Side-chain replacements in a minibinder against a bacterial ester cyclase

The target was a bacterial ester cyclase, with this sequence: MIELAQALATAKSEQDLPAAMRLFHRDMVLETPAFGTEARGLAENEKALTRFFRSFPDYHVVLTGHAAGENTLVCWGTARLTMTGDRFGVLPRGRTAELPVFVQFSFRENLIAHERFFFDLAELCAQSGVSTDAVRRTLFGETGAAA

The starting minibinder was: SKEDEKEDLIKDLLLGFNAYRELVEEGKATEEDKKAFVSQLKNIIKHFSKISPEEKELIKKAEEIVKKYAEGDIEKHLEEFKEELLKVIKRI

A model of the two together, with the target as the first chain:
């Protein structure tokens, strides 16, 4: 479990899309609650990671701890990332953010079958020098209510 | 897919124009905002060049359009800038 999680962290930190995709089960589900997004299956996950690497071309994560359950792994650590491009409806200033992250995994057939990627969107925006409200409007619609 | 990426880049381009337009309309656009806006357009064009490296002439034309408007009064010609750039970008 931790070996797969560490391999994914390495692949994402290197922006190595093929290496990341090889770790995924064919039914992989990626959830990113801060962005309100979900990707189901390999085709959607390839699109999601392509967009993620374009949005954060310097993404780097260090996993510093973990807790394991029966078929669940929670990892935590620190991510460094610089918001790039206009995906978030703001004009990013090239400021690198450093954030605590939590990642929950589950596994099937010795592959990653589910990932829930947690971080604080407001802290990302504050360190990036952009409006949290503007980013929320782009990601979730007006006010961030059920859109 | 290659087409899906192009669609995402076009959406990003439109979001960037909208973000800058809102700042201009509110009288809040700064030189830093202008620089960030232009820099992100150049970055979008760079991604198009990676997706379609054989479209050298259209890529060069897109870059020239960005340079042309960045050297002028970008705020006064923002809608013309968007229309001219999209016309080229959508052909890539």
């Amino acid at each position: 479990m931790i070996e797969l999680a560490q391999a994914l962290a390495t692949a994402k930190s290197e922006q190595d899309l093929p290496a990341a995709m090889r770790l995924f089960h064919r039914d992989m589900v990626l959830e990113t609650p801060a962005f309100g997004t979900e990707a189901r299956g390999l085709a959607e996950n390839e699109k999601a990671l392509t967009r993620f690497f374009r949005s954060f071309p310097d993404y780097h994560v260090v996993l510093t701890g973990h807790a394991a359950g029966e078929n669940t792994l929670v990892c935590w650590g620190t991510a460094r990332l610089t918001m790039t491009g206009d995906r978030f409806g703001v004009l990013p200033r090239g400021r690198t953010a450093e954030l605590p992250v939590f990642v929950q995994f589950s596994f099937r057939e010795n592959l990653i079958a589910h990932e829930r990627f947690f971080f604080d969107l407001a802290e990302l925006c504050a360190q990036s020098g952009v409006s949290t409200d503007a980013v929320r409007r782009t990601l979730f619609g007006e006010t961030g209510a059920a859109a | 897919s290659k087409e899906d990426e192009k669609e995402d880049l076009i959406k990003d381009l439109l979001l960037g124009f909208n973000a800058y337009r809102e700042l201009v309309e509110e009288g809040k656009a700064t030189e830093e905002d202008k620089k960030a806006f232009v820099s992100q357009l150049k970055n979008i064009i760079k991604h198009f060049s990676k997706i379609s490296p054989e479209e050298k002439e259209l890529i060069k034309k897109a870059e020239e359009i960005v340079k042309k408007y960045a050297e002028g009064d970008i705020e006064k010609h923002l809608e013309e800038f968007k229309e001219e750039l999209l016309k080229v970008i959508k052909r890539i």

All structures and binding effects here are model predictions, and experiments might show something different.

1. F48M, in the binder's second helix, left predicted binding essentially unchanged. Neither Phe48 nor the more flexible methionine kept steady contact with the target. The starting design remained the parent sequence.

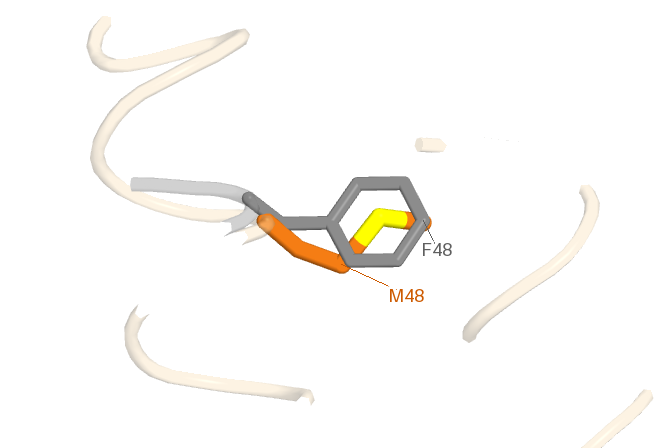
F48M, with the old side chain in gray and the new in orange; target residues, blue in the close-ups, are too distant to appear here. Only one of the repeated predictions is pictured each time, with dashes for its possible hydrogen bonds; the discussion ignores those that don't recur across predictions.

2. With L9Y, in the first helix, predicted affinity fell sharply. Leu9 had rested against the target's Arg54, whereas the tyrosine variant could not be docked reliably. The larger, rigid ring may have been a poor fit beside that arginine.

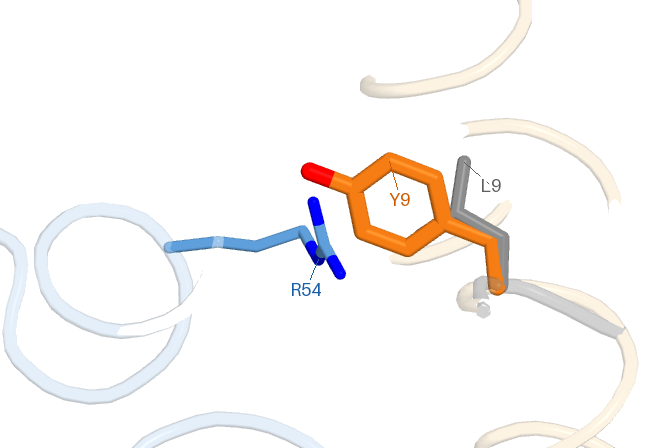
L9Y laid onto the parent's pose, beside target Arg54.

3. The E5K variant was expected to be a much weaker binder. Glu5, in the first helix, had lain against target Thr50 and formed a salt bridge with Arg54. Lysine gave no dependable placement, plausibly because it could not preserve that pairing and brought positive charge toward the arginine.

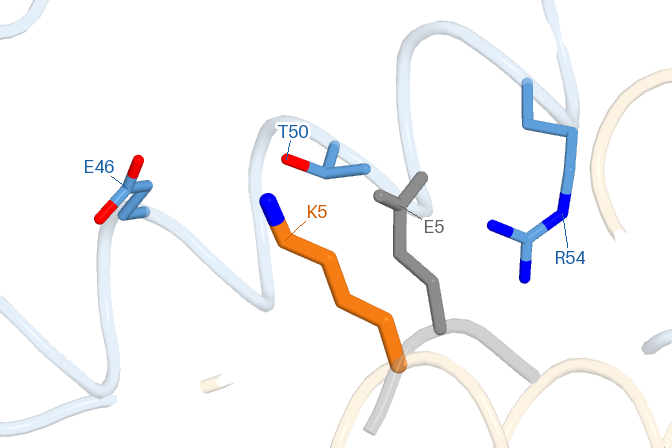
E5K with target Glu46, Thr50 and Arg54.

4. E5G was predicted to destabilize the complex severely, and the binder's position became uncertain. Glycine has no side chain to reach target Thr50 or Arg54, and it also favors helices poorly. Repulsion was evidently not needed for a large loss at this position.

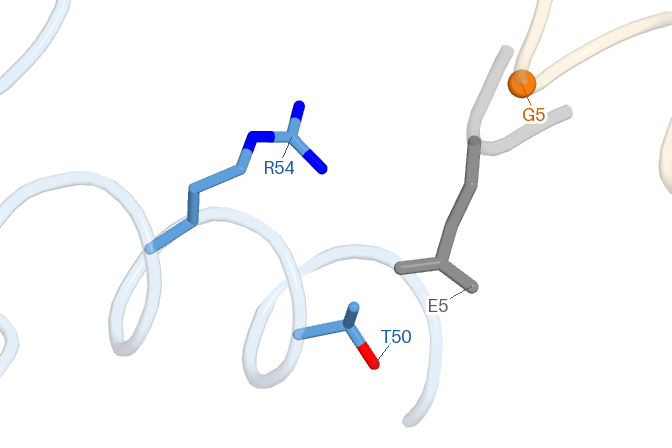
E5G with target Thr50 and Arg54.

5. For E5R, predicted binding was weaker, and again no trustworthy pose emerged. The contacts did not explain why arginine cost less than lysine or glycine. All three replacements removed the carboxylate that had paired with target Arg54, the likeliest shared cause.

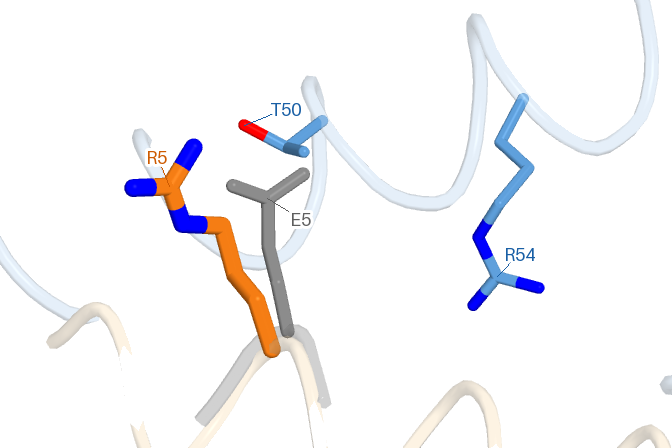
E5R with target Thr50 and Arg54.

6. H77Y, in the binder's fourth helix, reduced predicted binding. Neither histidine nor tyrosine made lasting contact with the target, so the interface offered no explanation.

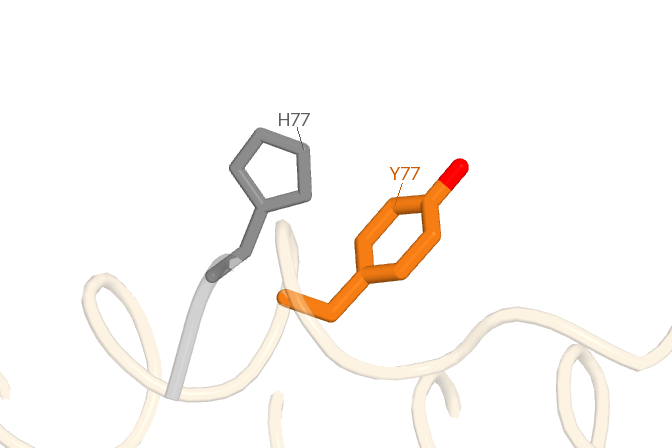
H77Y, with the parent laid onto the variant's pose and no target residue near enough to draw.

7. A19M made predicted binding far weaker. Ala19, in the first helix, had nestled against Val90 and Leu91 in a target loop, and the methionine variant had no convincing binding mode. Although methionine is also nonpolar, it was probably too long for the space.

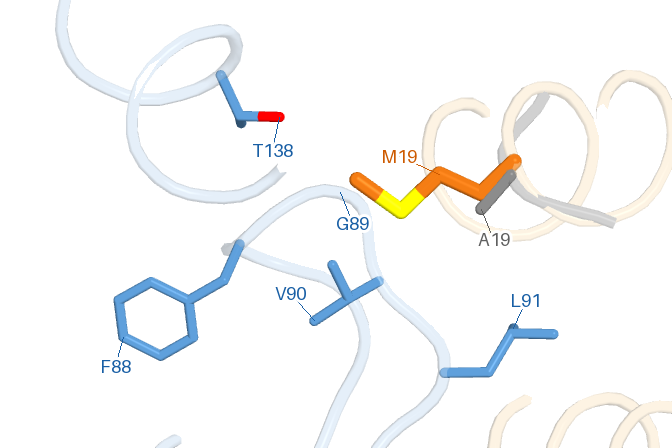
A19M laid onto the parent's pose, with target Phe88, Gly89, Val90, Leu91 and Thr138.

8. After F37G, in the second helix, predicted affinity stayed about level. Phe37 had pressed against target Leu91, which glycine only grazed. The ring therefore seemed dispensable, perhaps because the binder's Ala19, Tyr20 and Ala36 also met that leucine. The parent sequence was retained.

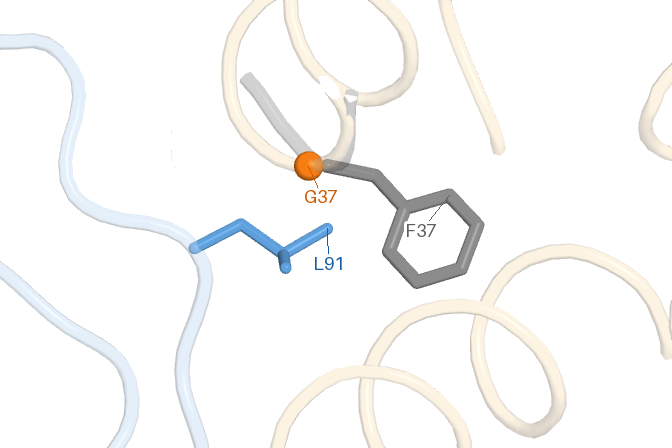
F37G beside target Leu91.

9. A19S lowered predicted affinity steeply and left the docking unresolved. Serine is only slightly larger than alanine, but its hydroxyl would face the target's nonpolar Val90 and Leu91. Together with the methionine variant, this suggested that the position needed both small size and nonpolar character.

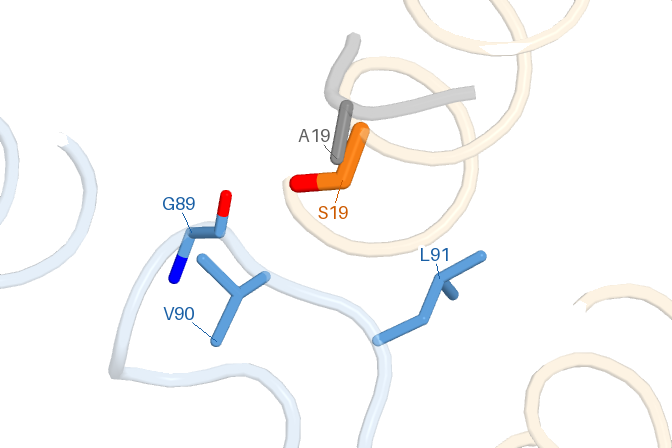
A19S with target Gly89, Val90 and Leu91.

10. L9Q was expected to give a weaker binder, though the loss was smaller than with tyrosine. The variant had no reliable pose. A neutral amide apparently did not make up for leucine's contact with target Arg54.

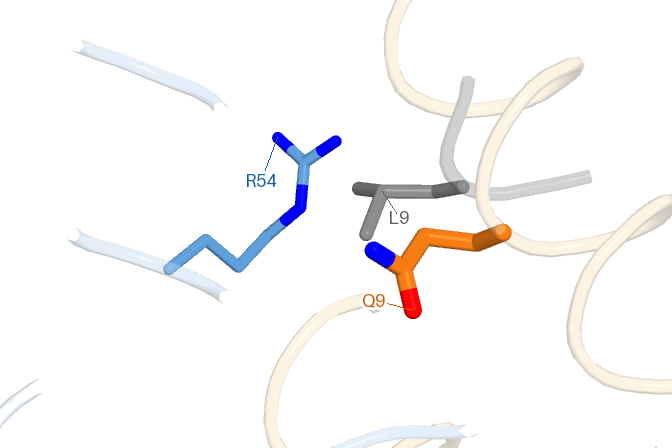
L9Q beside target Arg54.

11. With D12Y, predicted binding was greatly reduced. Asp12, in the first helix, had formed a salt bridge with target Arg51 while lying against Asp86 and Arg87. The tyrosine variant could not be placed with confidence, and lost charge, added bulk or both could have been responsible.

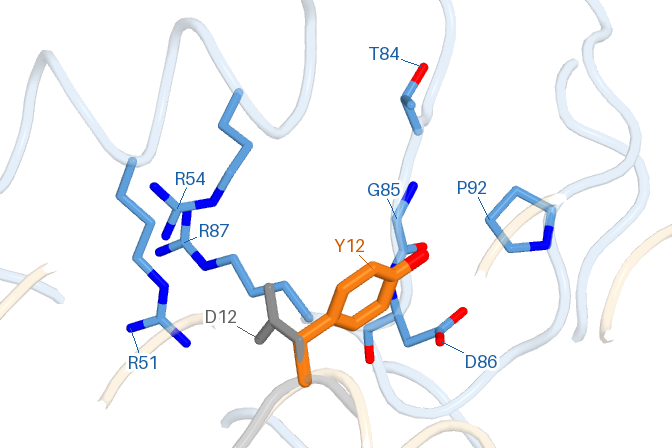
D12Y laid onto the parent's pose, with target residues including Arg51, Arg54, Asp86 and Arg87.

12. A36K was predicted to destabilize the complex strongly, and no clear binding arrangement remained. Ala36, in the second helix, had sat against target Leu91. A long, positive side chain probably suited neither that close nonpolar contact nor the target's nearby Arg93.

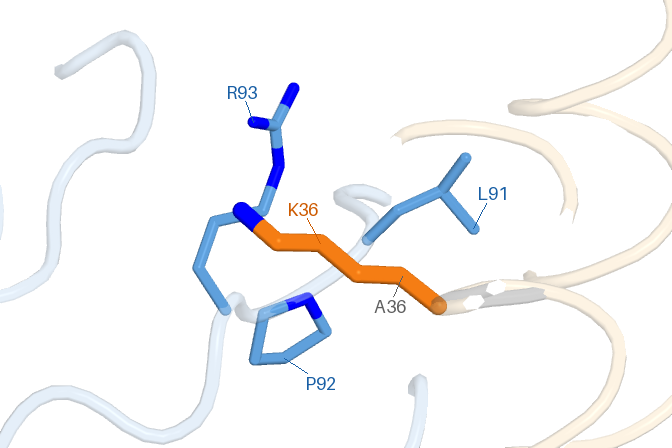
A36K laid onto the parent's pose, with target Leu91, Pro92 and Arg93.

13. For L23F, in the first helix, predicted affinity fell. Leu23 had only brushed target Leu91, while phenylalanine made full contact with it. More contact thus did not bring stronger predicted binding, and the reason for the loss was unclear.

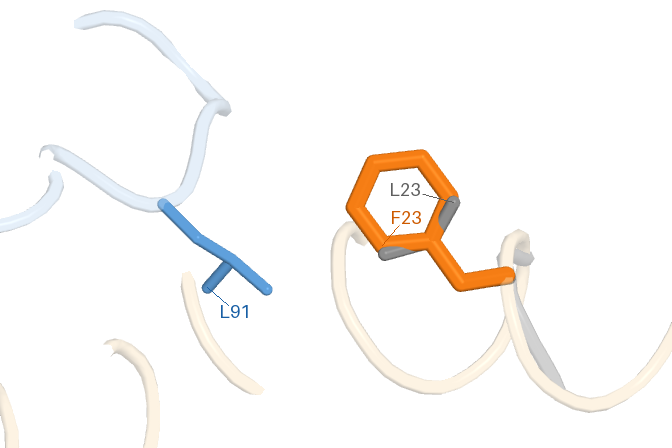
L23F beside target Leu91.

14. A36P produced no appreciable change in predicted binding. Alanine's firm contact with target Leu91 gave way to light touches on Leu91, Pro92 and Arg93. The binder's Asp8 gained a salt bridge with Lys47 and its Glu32 a backbone hydrogen bond to Arg93, but its Asp12 sat near the like-charged Asp86. Binder Glu5 also lost contact with Thr50, and binder Gln40 with Asp86 and Pro92. These shifts may have offset one another, and the replacement was not kept.

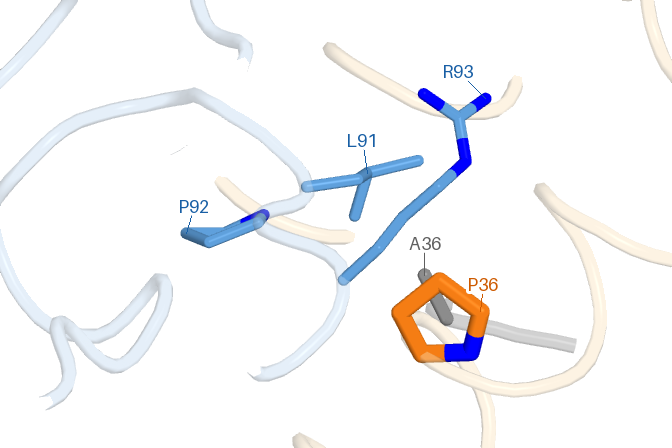
A36P with target Leu91, Pro92 and Arg93.

15. The L15R variant was expected to bind more weakly. Leu15, in the first helix, had fitted against target Asp86, Arg87, Gly89 and Thr138. Arginine only skimmed Asp86, Arg87 and Thr138, suggesting that a long, charged chain filled this spot less well than leucine.

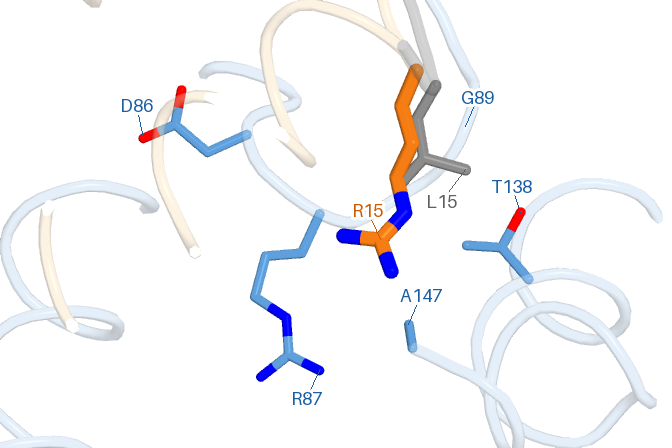
L15R with target Asp86, Arg87, Gly89, Thr138 and Ala147.

16. With I44T, in the second helix, predicted binding improved. Both isoleucine and the smaller, polar threonine made only glancing contact with target Asp86, but the binder's Asp8 gained a salt bridge with target Lys47. That bridge had also appeared with A36P without a net benefit, so it was at best a partial explanation. This variant became the parent sequence.

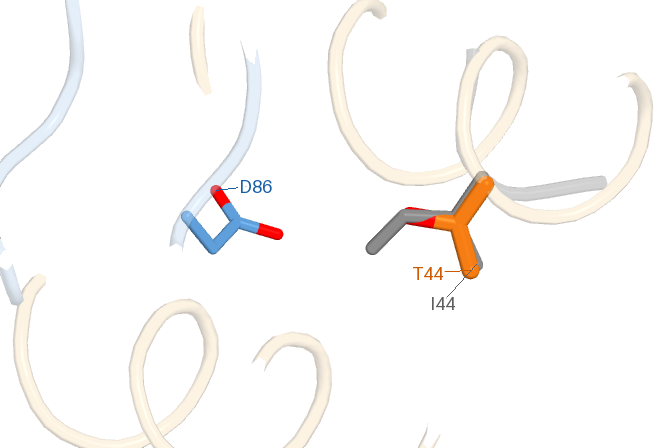
I44T beside target Asp86.

17. L15E, made on the new parent sequence, weakened predicted binding drastically. Leu15 had been touching target Arg87 and Thr138, whereas the glutamate variant lacked a credible pose. Charges of both signs had now fared poorly here, which pointed to a preference for a nonpolar side chain.

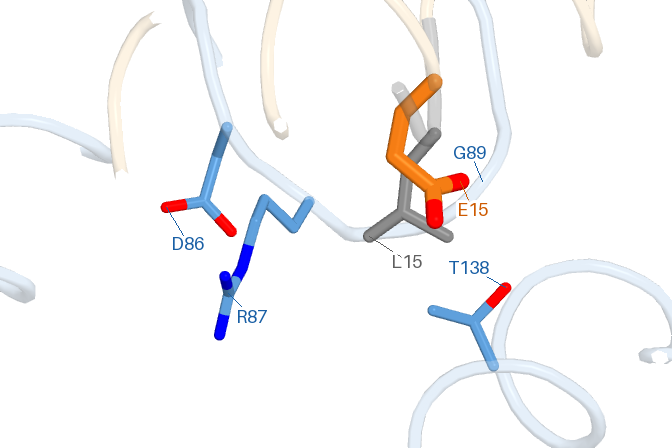
L15E with target Asp86, Arg87, Gly89 and Thr138.

18. With L9E, predicted affinity rose greatly. Glutamate preserved leucine's contact with target Arg54 and added a salt bridge to it. The binder's Asn43 gained a hydrogen bond to the same arginine, its Asp8 settled against Arg51, and its Ala36 regained contact with Leu91. The salt bridges from binder Glu5 to Arg54 and binder Asp8 to Lys47 were lost. Since similarly sized glutamine had reduced predicted binding, the negative charge probably mattered, although glutamine was tried without Thr44. The replacement was kept.

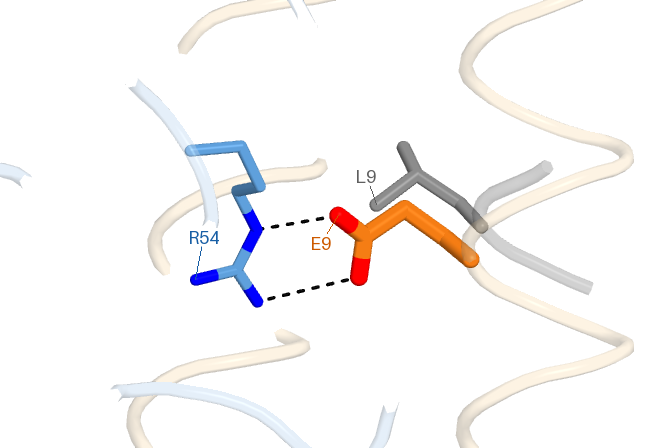
L9E beside target Arg54.

The best design carried L9E+I44T. It had a confidently modelled interface and was expected to be a much stronger binder than the starting design. Its sequence was: SKEDEKEDEIKDLLLGFNAYRELVEEGKATEEDKKAFVSQLKNTIKHFSKISPEEKELIKKAEEIVKKYAEGDIEKHLEEFKEELLKVIKRI

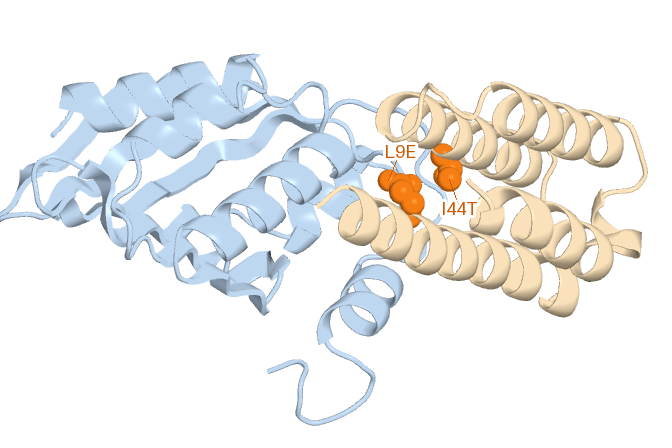
The final complex, with the target pale blue, the binder pale orange and the replaced side chains as orange spheres.

Against this target, the predictions favored acidic side chains facing the helix that bears Arg51 and Arg54. Binder Glu9 paired with Arg54, supported by Asn43 and His47, while binder Asp12 paired with Arg51. Glutamate was also preferred at binder position 5, although its replacements were tried only before Glu9 took over its salt bridge.

At the target's loop, the predictions favored a close nonpolar fit: binder Ala19 against Val90 and Leu91, with Tyr20 and a compact residue at position 36 also meeting Leu91. The binder's Gln40 hydrogen-bonded to the backbone of Gly85, and its Glu32 and Asp33 engaged Arg93, but these were never varied. Leucine was preferred to charged residues at binder position 15, though it was not among the final design's main contacts, and threonine was preferred to isoleucine at 44.

The predictions argued against lysine, arginine or glycine at binder position 5, tyrosine or glutamine at 9, tyrosine at 12 or 77, methionine or serine at 19, phenylalanine at 23, and lysine at 36. Above all, they favored matching the target's arginines with carboxylates while keeping the closest contacts on Leu91 small and nonpolar.